# Fitting a nanobody to the helical face of a DUF7674 protein

A helical surface that mixes greasy, polar and charged side chains poses an awkward chemical problem. A binder gains by shielding the greasy groups from water, but pays for any polar group it buries without a partner. The site here, on a DUF7674 domain-containing protein from Micrococcales, was such a surface, and the binder was a 113-residue nanobody.

Target sequence: MRLVEQWVFGLVSAVPELTPYYDSHVRANGALDAEVFLRMASTWAARQGATEPVLRLLSALERDYEGGGPKVRGIIEGSFVEPLAAHPLAHSFGPRLRRAARPHSLGHGER

Starting nanobody: QVQLQESGGGLVQPGGSLRLSCAASGTGSRLYGAGWYRQAPGKERELVASILNDRYKLYAESVEGRFTISRDNVKNTLYLQMNSLKPEDTAMYYCRDYRTNSWGQGTQVTVSS

Backbone model:
Amino acid sequence: MRLVEQWVFGLVSAVPELTPYYDSHVRANGALDAEVFLRMASTWAARQGATEPVLRLLSALERDYEGGGPKVRGIIEGSFVEPLAAHPLAHSFGPRLRRAARPHSLGHGER
Amino acid sequence: QVQLQESGGGLVQPGGSLRLSCAASGTGSRLYGAGWYRQAPGKERELVASILNDRYKLYAESVEGRFTISRDNVKNTLYLQMNSLKPEDTAMYYCRDYRTNSWGQGTQVTVSS
Repeated sequence: MRLVEQWVFGLVSAVPELTPYYDSHVRANGALDAEVFLRMASTWAARQGATEPVLRLLSALERDYEGGGPKVRGIIEGSFVEPLAAHPLAHSFGPRLRRAARPHSLGHGER
Repeated sequence: QVQLQESGGGLVQPGGSLRLSCAASGTGSRLYGAGWYRQAPGKERELVASILNDRYKLYAESVEGRFTISRDNVKNTLYLQMNSLKPEDTAMYYCRDYRTNSWGQGTQVTVSS
């Protein structure tokens, strides 16, 4: 949808290092699929670790988690946060992303 | 941090045109992804257009076909060409740099007969 497309533009604009992946995705898929793109961004972040561009991405997602509405929140939870729940990068999540990770993402003791 | 200055607003008749400019300055001020927003009195600020690069641009439905966003990387300036202006386009127009989440102070556009 148009609101989700605006949101992804904002993310890539905040993290220009994602531009080649955005371009590749849209060319291959014919259009933006935000869930697929955010899962790729999650994989990219895991590979990079807590580098400055990844921390900018986490900060942007932290801001957008509450301000972006339910669809944005759902994509952040399911496509970005959930795959990282057991990854060391989760220690760099802000409070909102940390809450998003809790019910099913820790893998130990906590649901 | 980035400082943004809009210009080019004014009073124009319906059907007229204006070109807004947003000059970026300051240390690390290179624009990459940026956008234009507008706010009419009593309304919420809304997206008008955004640009990631020359290939990827997004427009509000109400302005598509009439407005064109562009960026001059040499001048580090964002533009909004506004054609076929309507009274409904009357608003304060703001530019935004997405990387730093910085906003300009705005330039007024008034479309009135």

All structures and binding effects described here were computed, not measured. Residues are numbered sequentially along each chain, rather than by an antibody convention.

In the starting model, the binder's second recognition loop, CDR2, supplied most of the interface. Its S50, L52, Y56 and L58 gathered around target F9, while its R55 and Y56 engaged target D23. Binder Y32 in CDR1 hydrogen-bonded to target T19, and binder Y98 in CDR3 lay against target G10 and S13. Each mutant was built from the current lead, initially this design, and compared with it.

1. When I51→L/N53→S went into the binder, predicted affinity fell sharply, and the changes were dropped. Both CDR2 residues had been marginal at the interface, I51 grazing target S13 and N53 grazing target T19. The mutant could not be placed reliably, and such faint contacts did not explain so large a loss.

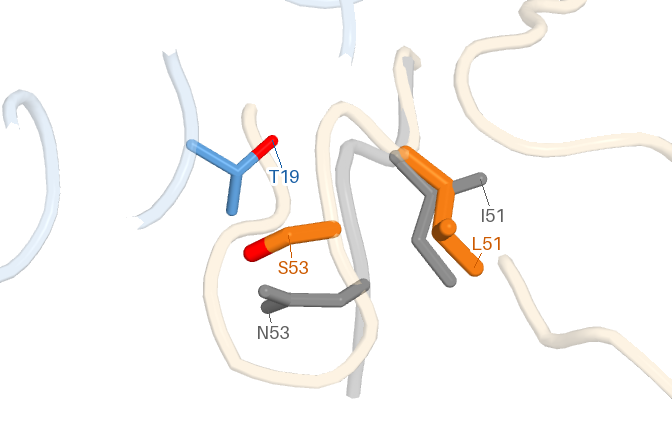
I51→L/N53→S overlaid on the earlier pose near target T19, with old side chains in gray, new ones in orange and the target's in blue. In every panel, a dashed line is a polar contact in that particular model; the discussion ignores those that don't recur across predictions.

2. Our model estimated that L52→Y greatly diminished binding, so the starting design stayed. Binder L52 had nestled against target F9 and V12, a natural match for a branched hydrocarbon. With tyrosine, no dependable complex emerged. Its larger ring and polar hydroxyl may have been too much for that space.

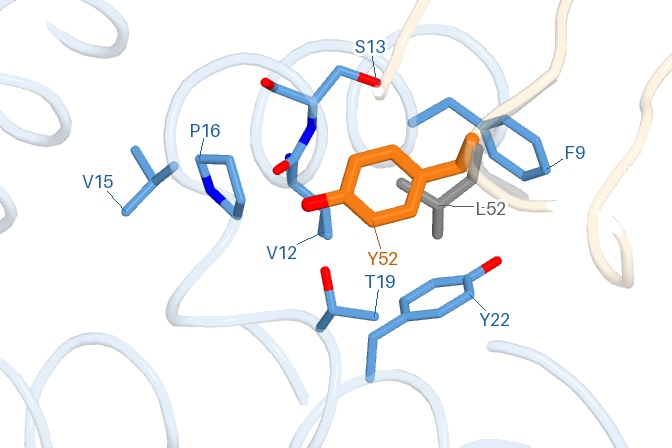
L52→Y overlaid on the earlier pose among target residues including F9, V12 and Y22.

3. With R99→W/N101→Q, the binder was predicted to bind more tightly, and this mutant became the current lead. In CDR3, R99 had only brushed target S13 and A14, whereas tryptophan rested against both. Glutamine, one carbon longer than asparagine, turned a glancing contact with target R63 into real packing. Elsewhere, hydrogen bonds formed from the binder's G33 backbone to target S13 and from binder Y37 to target Q6. Binder R55 no longer sat close to the similarly charged target R27, though binder Y98 lost its packing on S13. Closer CDR3 contact plausibly helped, but neither change could be credited alone.

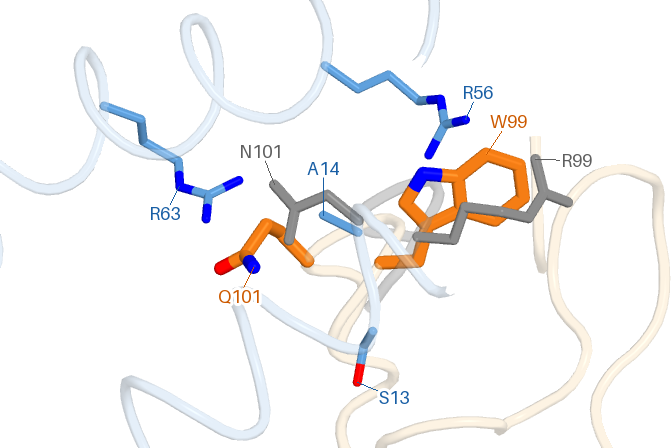
R99→W/N101→Q beside target S13, A14, R56 and R63.

4. Relative to the current lead, I51→V/L52→M was expected to bind far worse, and it was set aside. Valine skimmed target F9 as isoleucine had, and methionine met the same target F9, V12 and Y22 as leucine. The contacts therefore offered no explanation. A flexible methionine might fill the space less snugly, although this pair could not establish that.

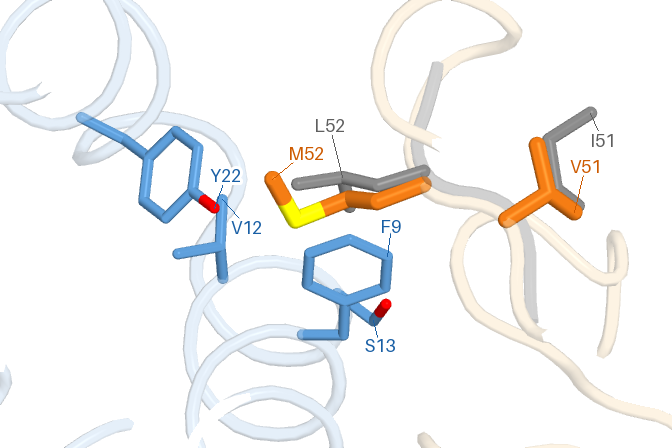
I51→V/L52→M with target F9, V12, S13 and Y22.

5. The pair S50→I/N53→Y badly underperformed the current lead in the prediction and was discarded. Binder S50 had sat against target F9, while N53 had lightly touched target T19 and D23. No trustworthy arrangement was found for the mutant. Both changes added bulk to CDR2, so crowding was a possible cause.

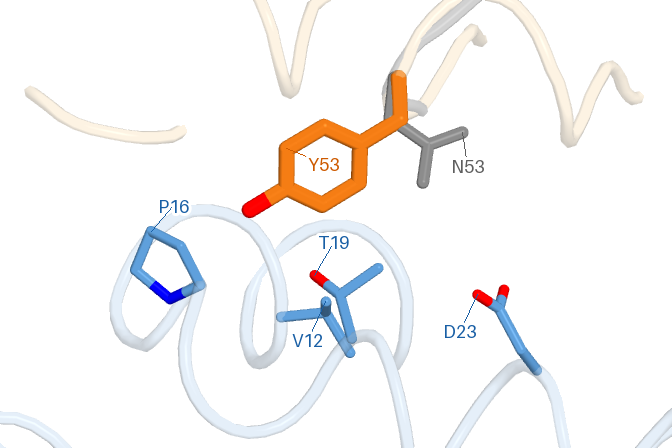
N53→Y superimposed on the earlier pose near target V12, P16, T19 and D23.

6. Putting L52→F/W99→Y into the binder sent computed affinity steeply down, and the current lead stood. The changes replaced the leucine facing target F9, V12 and Y22 and the tryptophan facing target S13 and A14. The new contacts were too uncertain to read. Given mutant 2, suspicion fell on the ring at position 52, this time without a hydroxyl.

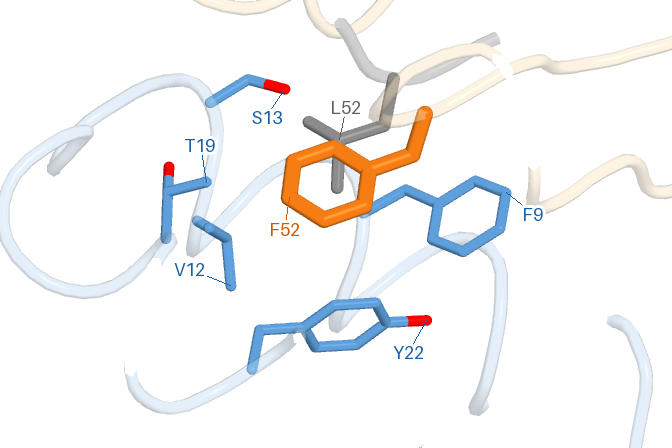
L52→F with target F9, V12, S13, T19 and Y22.

7. By our model's estimate, S50→W/W99→N severely weakened binding, and neither change was kept. The mutant had no convincing position on the target. Serine had fitted directly against target F9, where the largest amino acid probably lacked room. Removing tryptophan from beside target S13 and A14 could also have contributed.

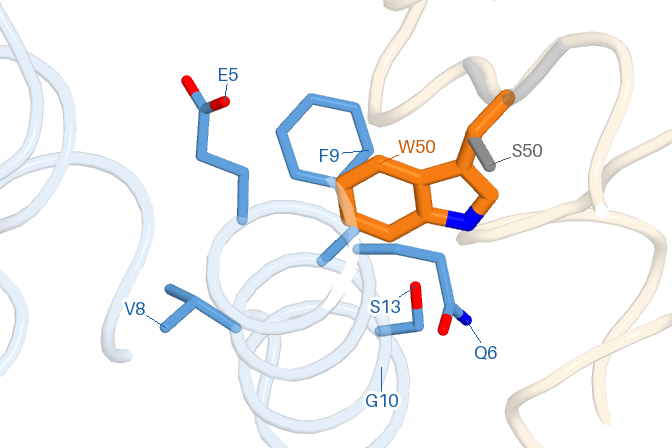
S50→W laid onto the earlier pose near target residues including Q6, F9 and G10.

8. With W99→Q alone, the modelled binder appeared to bind more tightly, giving a new lead. Glutamine kept the packing on target S13 and gave up that on A14. The large ring was evidently unnecessary, and a flexible polar side chain may have better suited the surface around the serine. The contacts alone did not account for the gain.

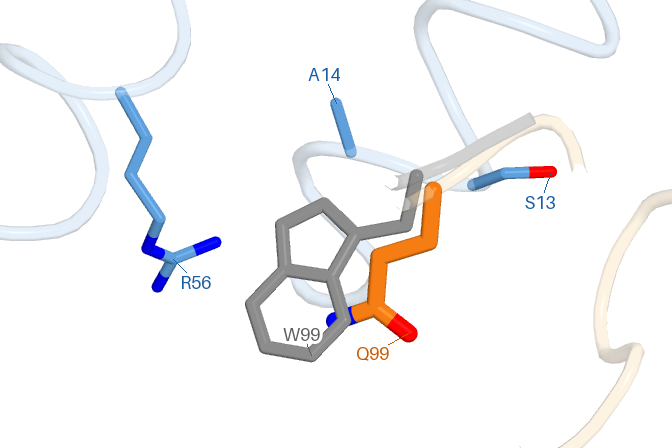
W99→Q beside target S13, A14 and R56.

9. Compared with the current lead, L58→R/Q99→R was predicted to bind better, and both changes were carried forward. In CDR2, L58 had leaned on target E5, Q6 and F9. Arginine kept the E5 packing and added a salt bridge to that glutamate, despite coming near the positive target R2. Binder R99, the original residue restored, lay against target S13 and A14 and made a backbone hydrogen bond with target R63.

The surroundings adjusted too. Binder Y32 settled against target V12 and S13, and binder S50 replaced Y37 as a hydrogen-bond partner of target Q6. Binder Y56 and Y98 lost their packing on target F9 and G10, respectively. The new charge pair was an appealing explanation, but its effect was not isolated.

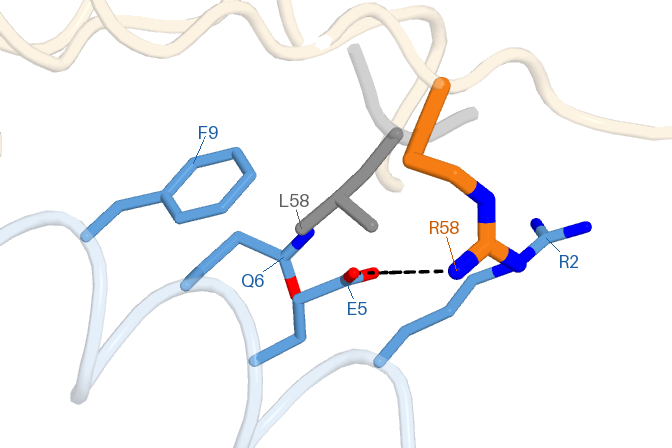
L58→R with target R2, E5, Q6 and F9.

10. The combination I51→F/Y98→N fell far short of the current lead in predicted binding and was rejected. Binder I51 had only grazed target F9, but Y98 in CDR3 had covered target Q6 and F9. The mutant's placement was unresolved. Losing the tyrosine's broad face, or forcing a ring into position 51, could have been responsible.

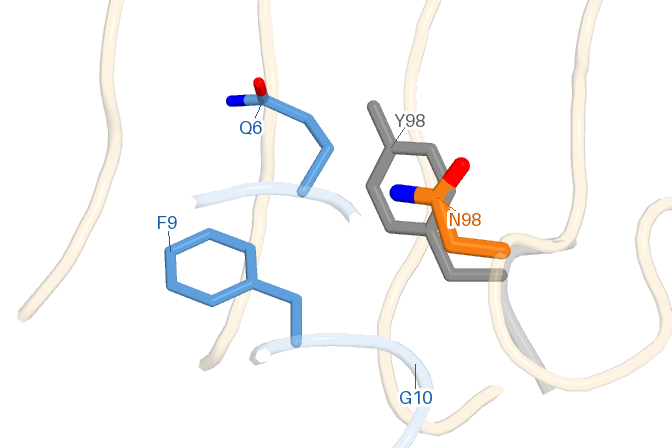
Y98→N overlaid on the earlier pose beside target Q6, F9 and G10.

11. When I51→V/R55→K was introduced, predicted affinity roughly held, and the current lead was retained. Position 51 still skimmed target F9. Lysine lost the salt bridge that binder R55 had made with target D23 and sat near the positive target R27. That sounds costly, so the even result suggested that this bridge contributed little.

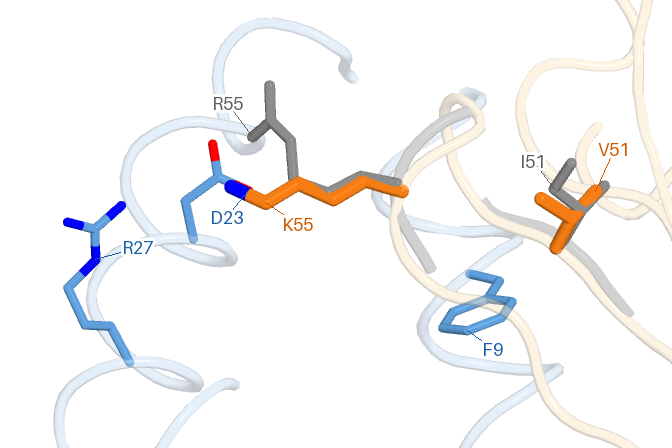
I51→V/R55→K with target F9, D23 and R27.

12. Our model estimated that R58→F/Y98→K cut binding drastically, so the pair was dropped. Phenylalanine spread across target R2, E5, Q6 and F9 but could not form the salt bridge to E5. Lysine lay along target G10, S13 and A14, leaving the tyrosine's place at Q6 and F9. The whole binder shifted, and its Y32 traded target V12, S13 and the T19 hydrogen bond for P16. New packing by binder L52 and Y56 apparently could not compensate.

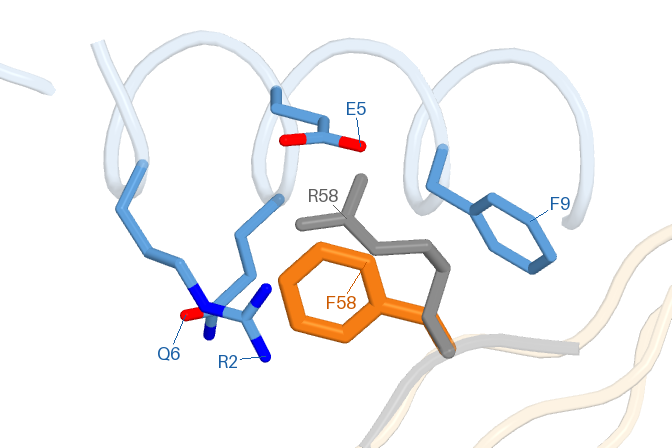
R58→F near target R2, E5, Q6 and F9, with the old binder laid onto the new pose.

13. With I51→V by itself, the binder was predicted to bind about as tightly, and the change was not adopted. Either side chain made only slight contact with target F9, and binder Y32 lost its packing on target V12 at no evident cost. This pointed to methionine as the likelier problem in mutant 4, although that mutant came from an earlier lead.

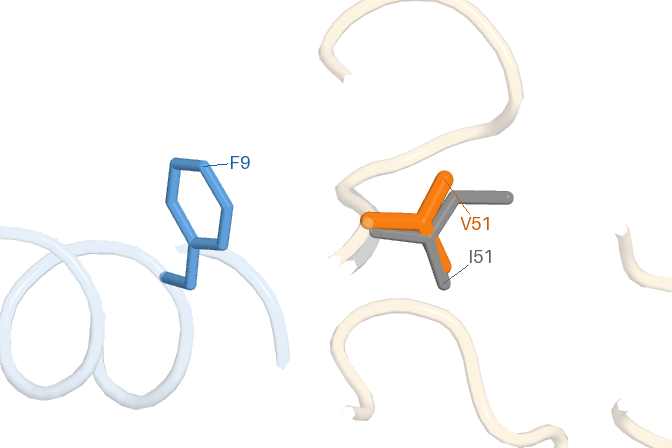
I51→V beside target F9.

14. Relative to the current lead, R58→F/R99→Q was expected to bind much worse and was discarded. It removed the arginine paired with target E5 and the one beside target S13, A14 and R63, and no reliable complex resulted. Glutamine at 99 had served well in mutant 8, while both mutants carrying F58 fared poorly, making position 58 the stronger suspect.

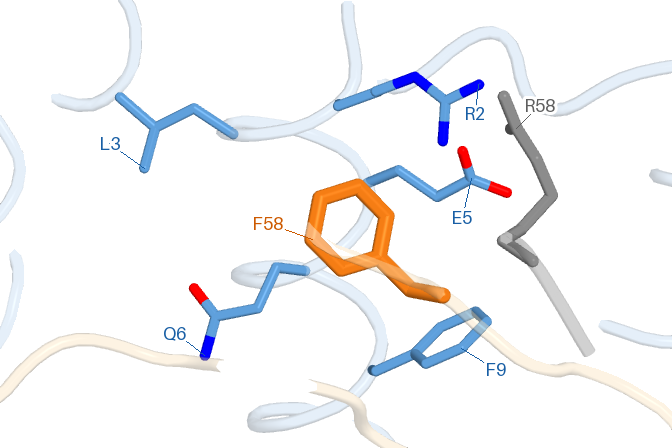
R58→F with target R2, L3, E5, Q6 and F9.

15. The set I51→V/R96→Q approximately matched the current lead in computed binding and did not replace it. Valine again brushed target F9. Neither arginine nor glutamine at CDR3 position 96 made a persistent contact with the target, which probably explained why the charge was dispensable.

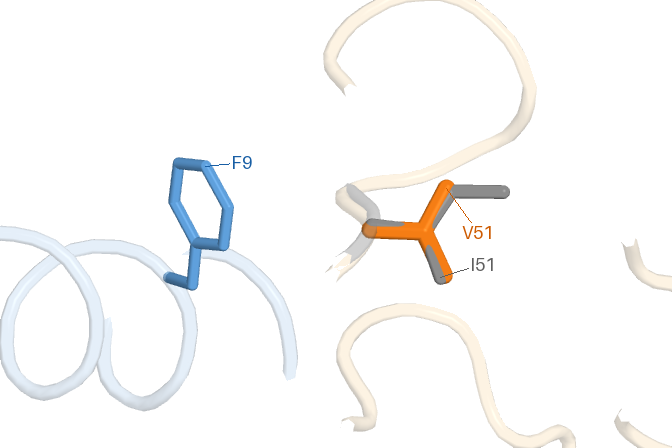
I51→V next to target F9.

16. Once Y32→R/R55→M was put into the binder, predicted affinity dropped heavily, and the current lead remained. Binder Y32 had rested on target V12 and S13 and hydrogen-bonded to T19, while binder R55 had paired with target D23. The model could not position this mutant with confidence. Since mutant 11 had tolerated losing that salt bridge, replacing the tyrosine seemed the likelier cause, though methionine was not tested alone.

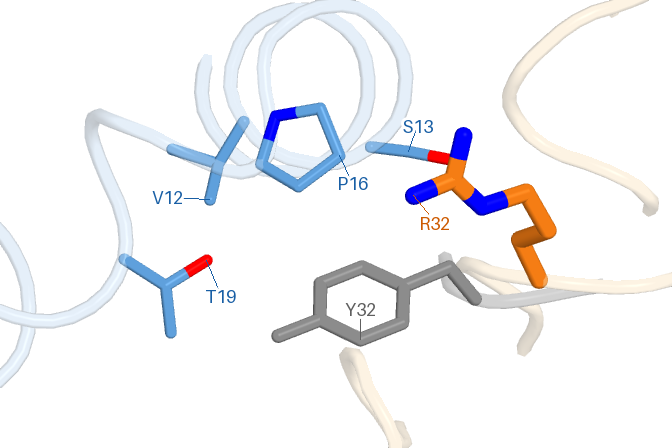
Y32→R with target V12, S13, P16 and T19.

The best design overall was mutant 9, which had a confidently modelled interface and was predicted to bind far better than the start. Because position 99 returned to arginine, its net changes were just L58→R/N101→Q.

Final nanobody: QVQLQESGGGLVQPGGSLRLSCAASGTGSRLYGAGWYRQAPGKERELVASILNDRYKRYAESVEGRFTISRDNVKNTLYLQMNSLKPEDTAMYYCRDYRTQSWGQGTQVTVSS

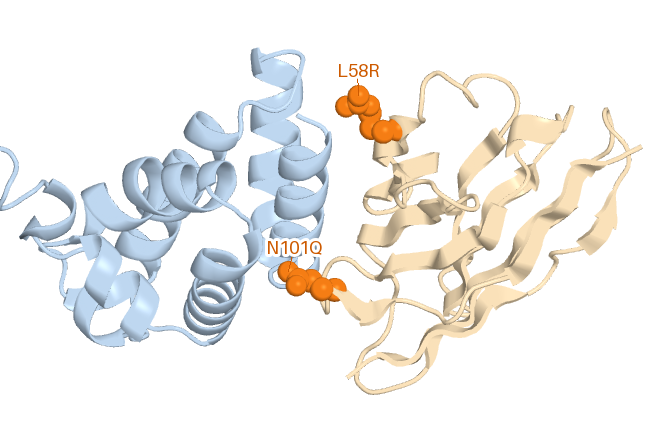
The whole final complex, with the target in pale blue, the binder in pale orange and the side chains that differ from the start as orange spheres.

For this target, the predictions favored a closely fitted center with polar partners around it. At the center, binder L52 met target F9, V12 and Y22, while the small S50 and aromatic Y98 met target Q6 and F9, with framework L47 also against Q6. Binder Y32 and Y56 combined ring packing with hydrogen bonds to target T19 and D23, respectively, and the binder's G33 backbone bonded to target S13.

Around that center, the predictions favored long polar side chains: arginine at binder position 58 to pair with target E5, arginine or glutamine at 99 beside target S13, and glutamine at 101 to lie against target R63 and hydrogen-bond to D64. Valine at 51, lysine at 55 and glutamine at 96 were tolerated without clear gain.

The clearest thing to avoid was tyrosine at binder position 52, and every other mutant that replaced this leucine also fared poorly. The predictions likewise disfavored designs with bulk at 50, phenylalanine at 58, a replacement for N53, or loss of the tyrosine at 32 or 98, although those warnings all came from paired changes.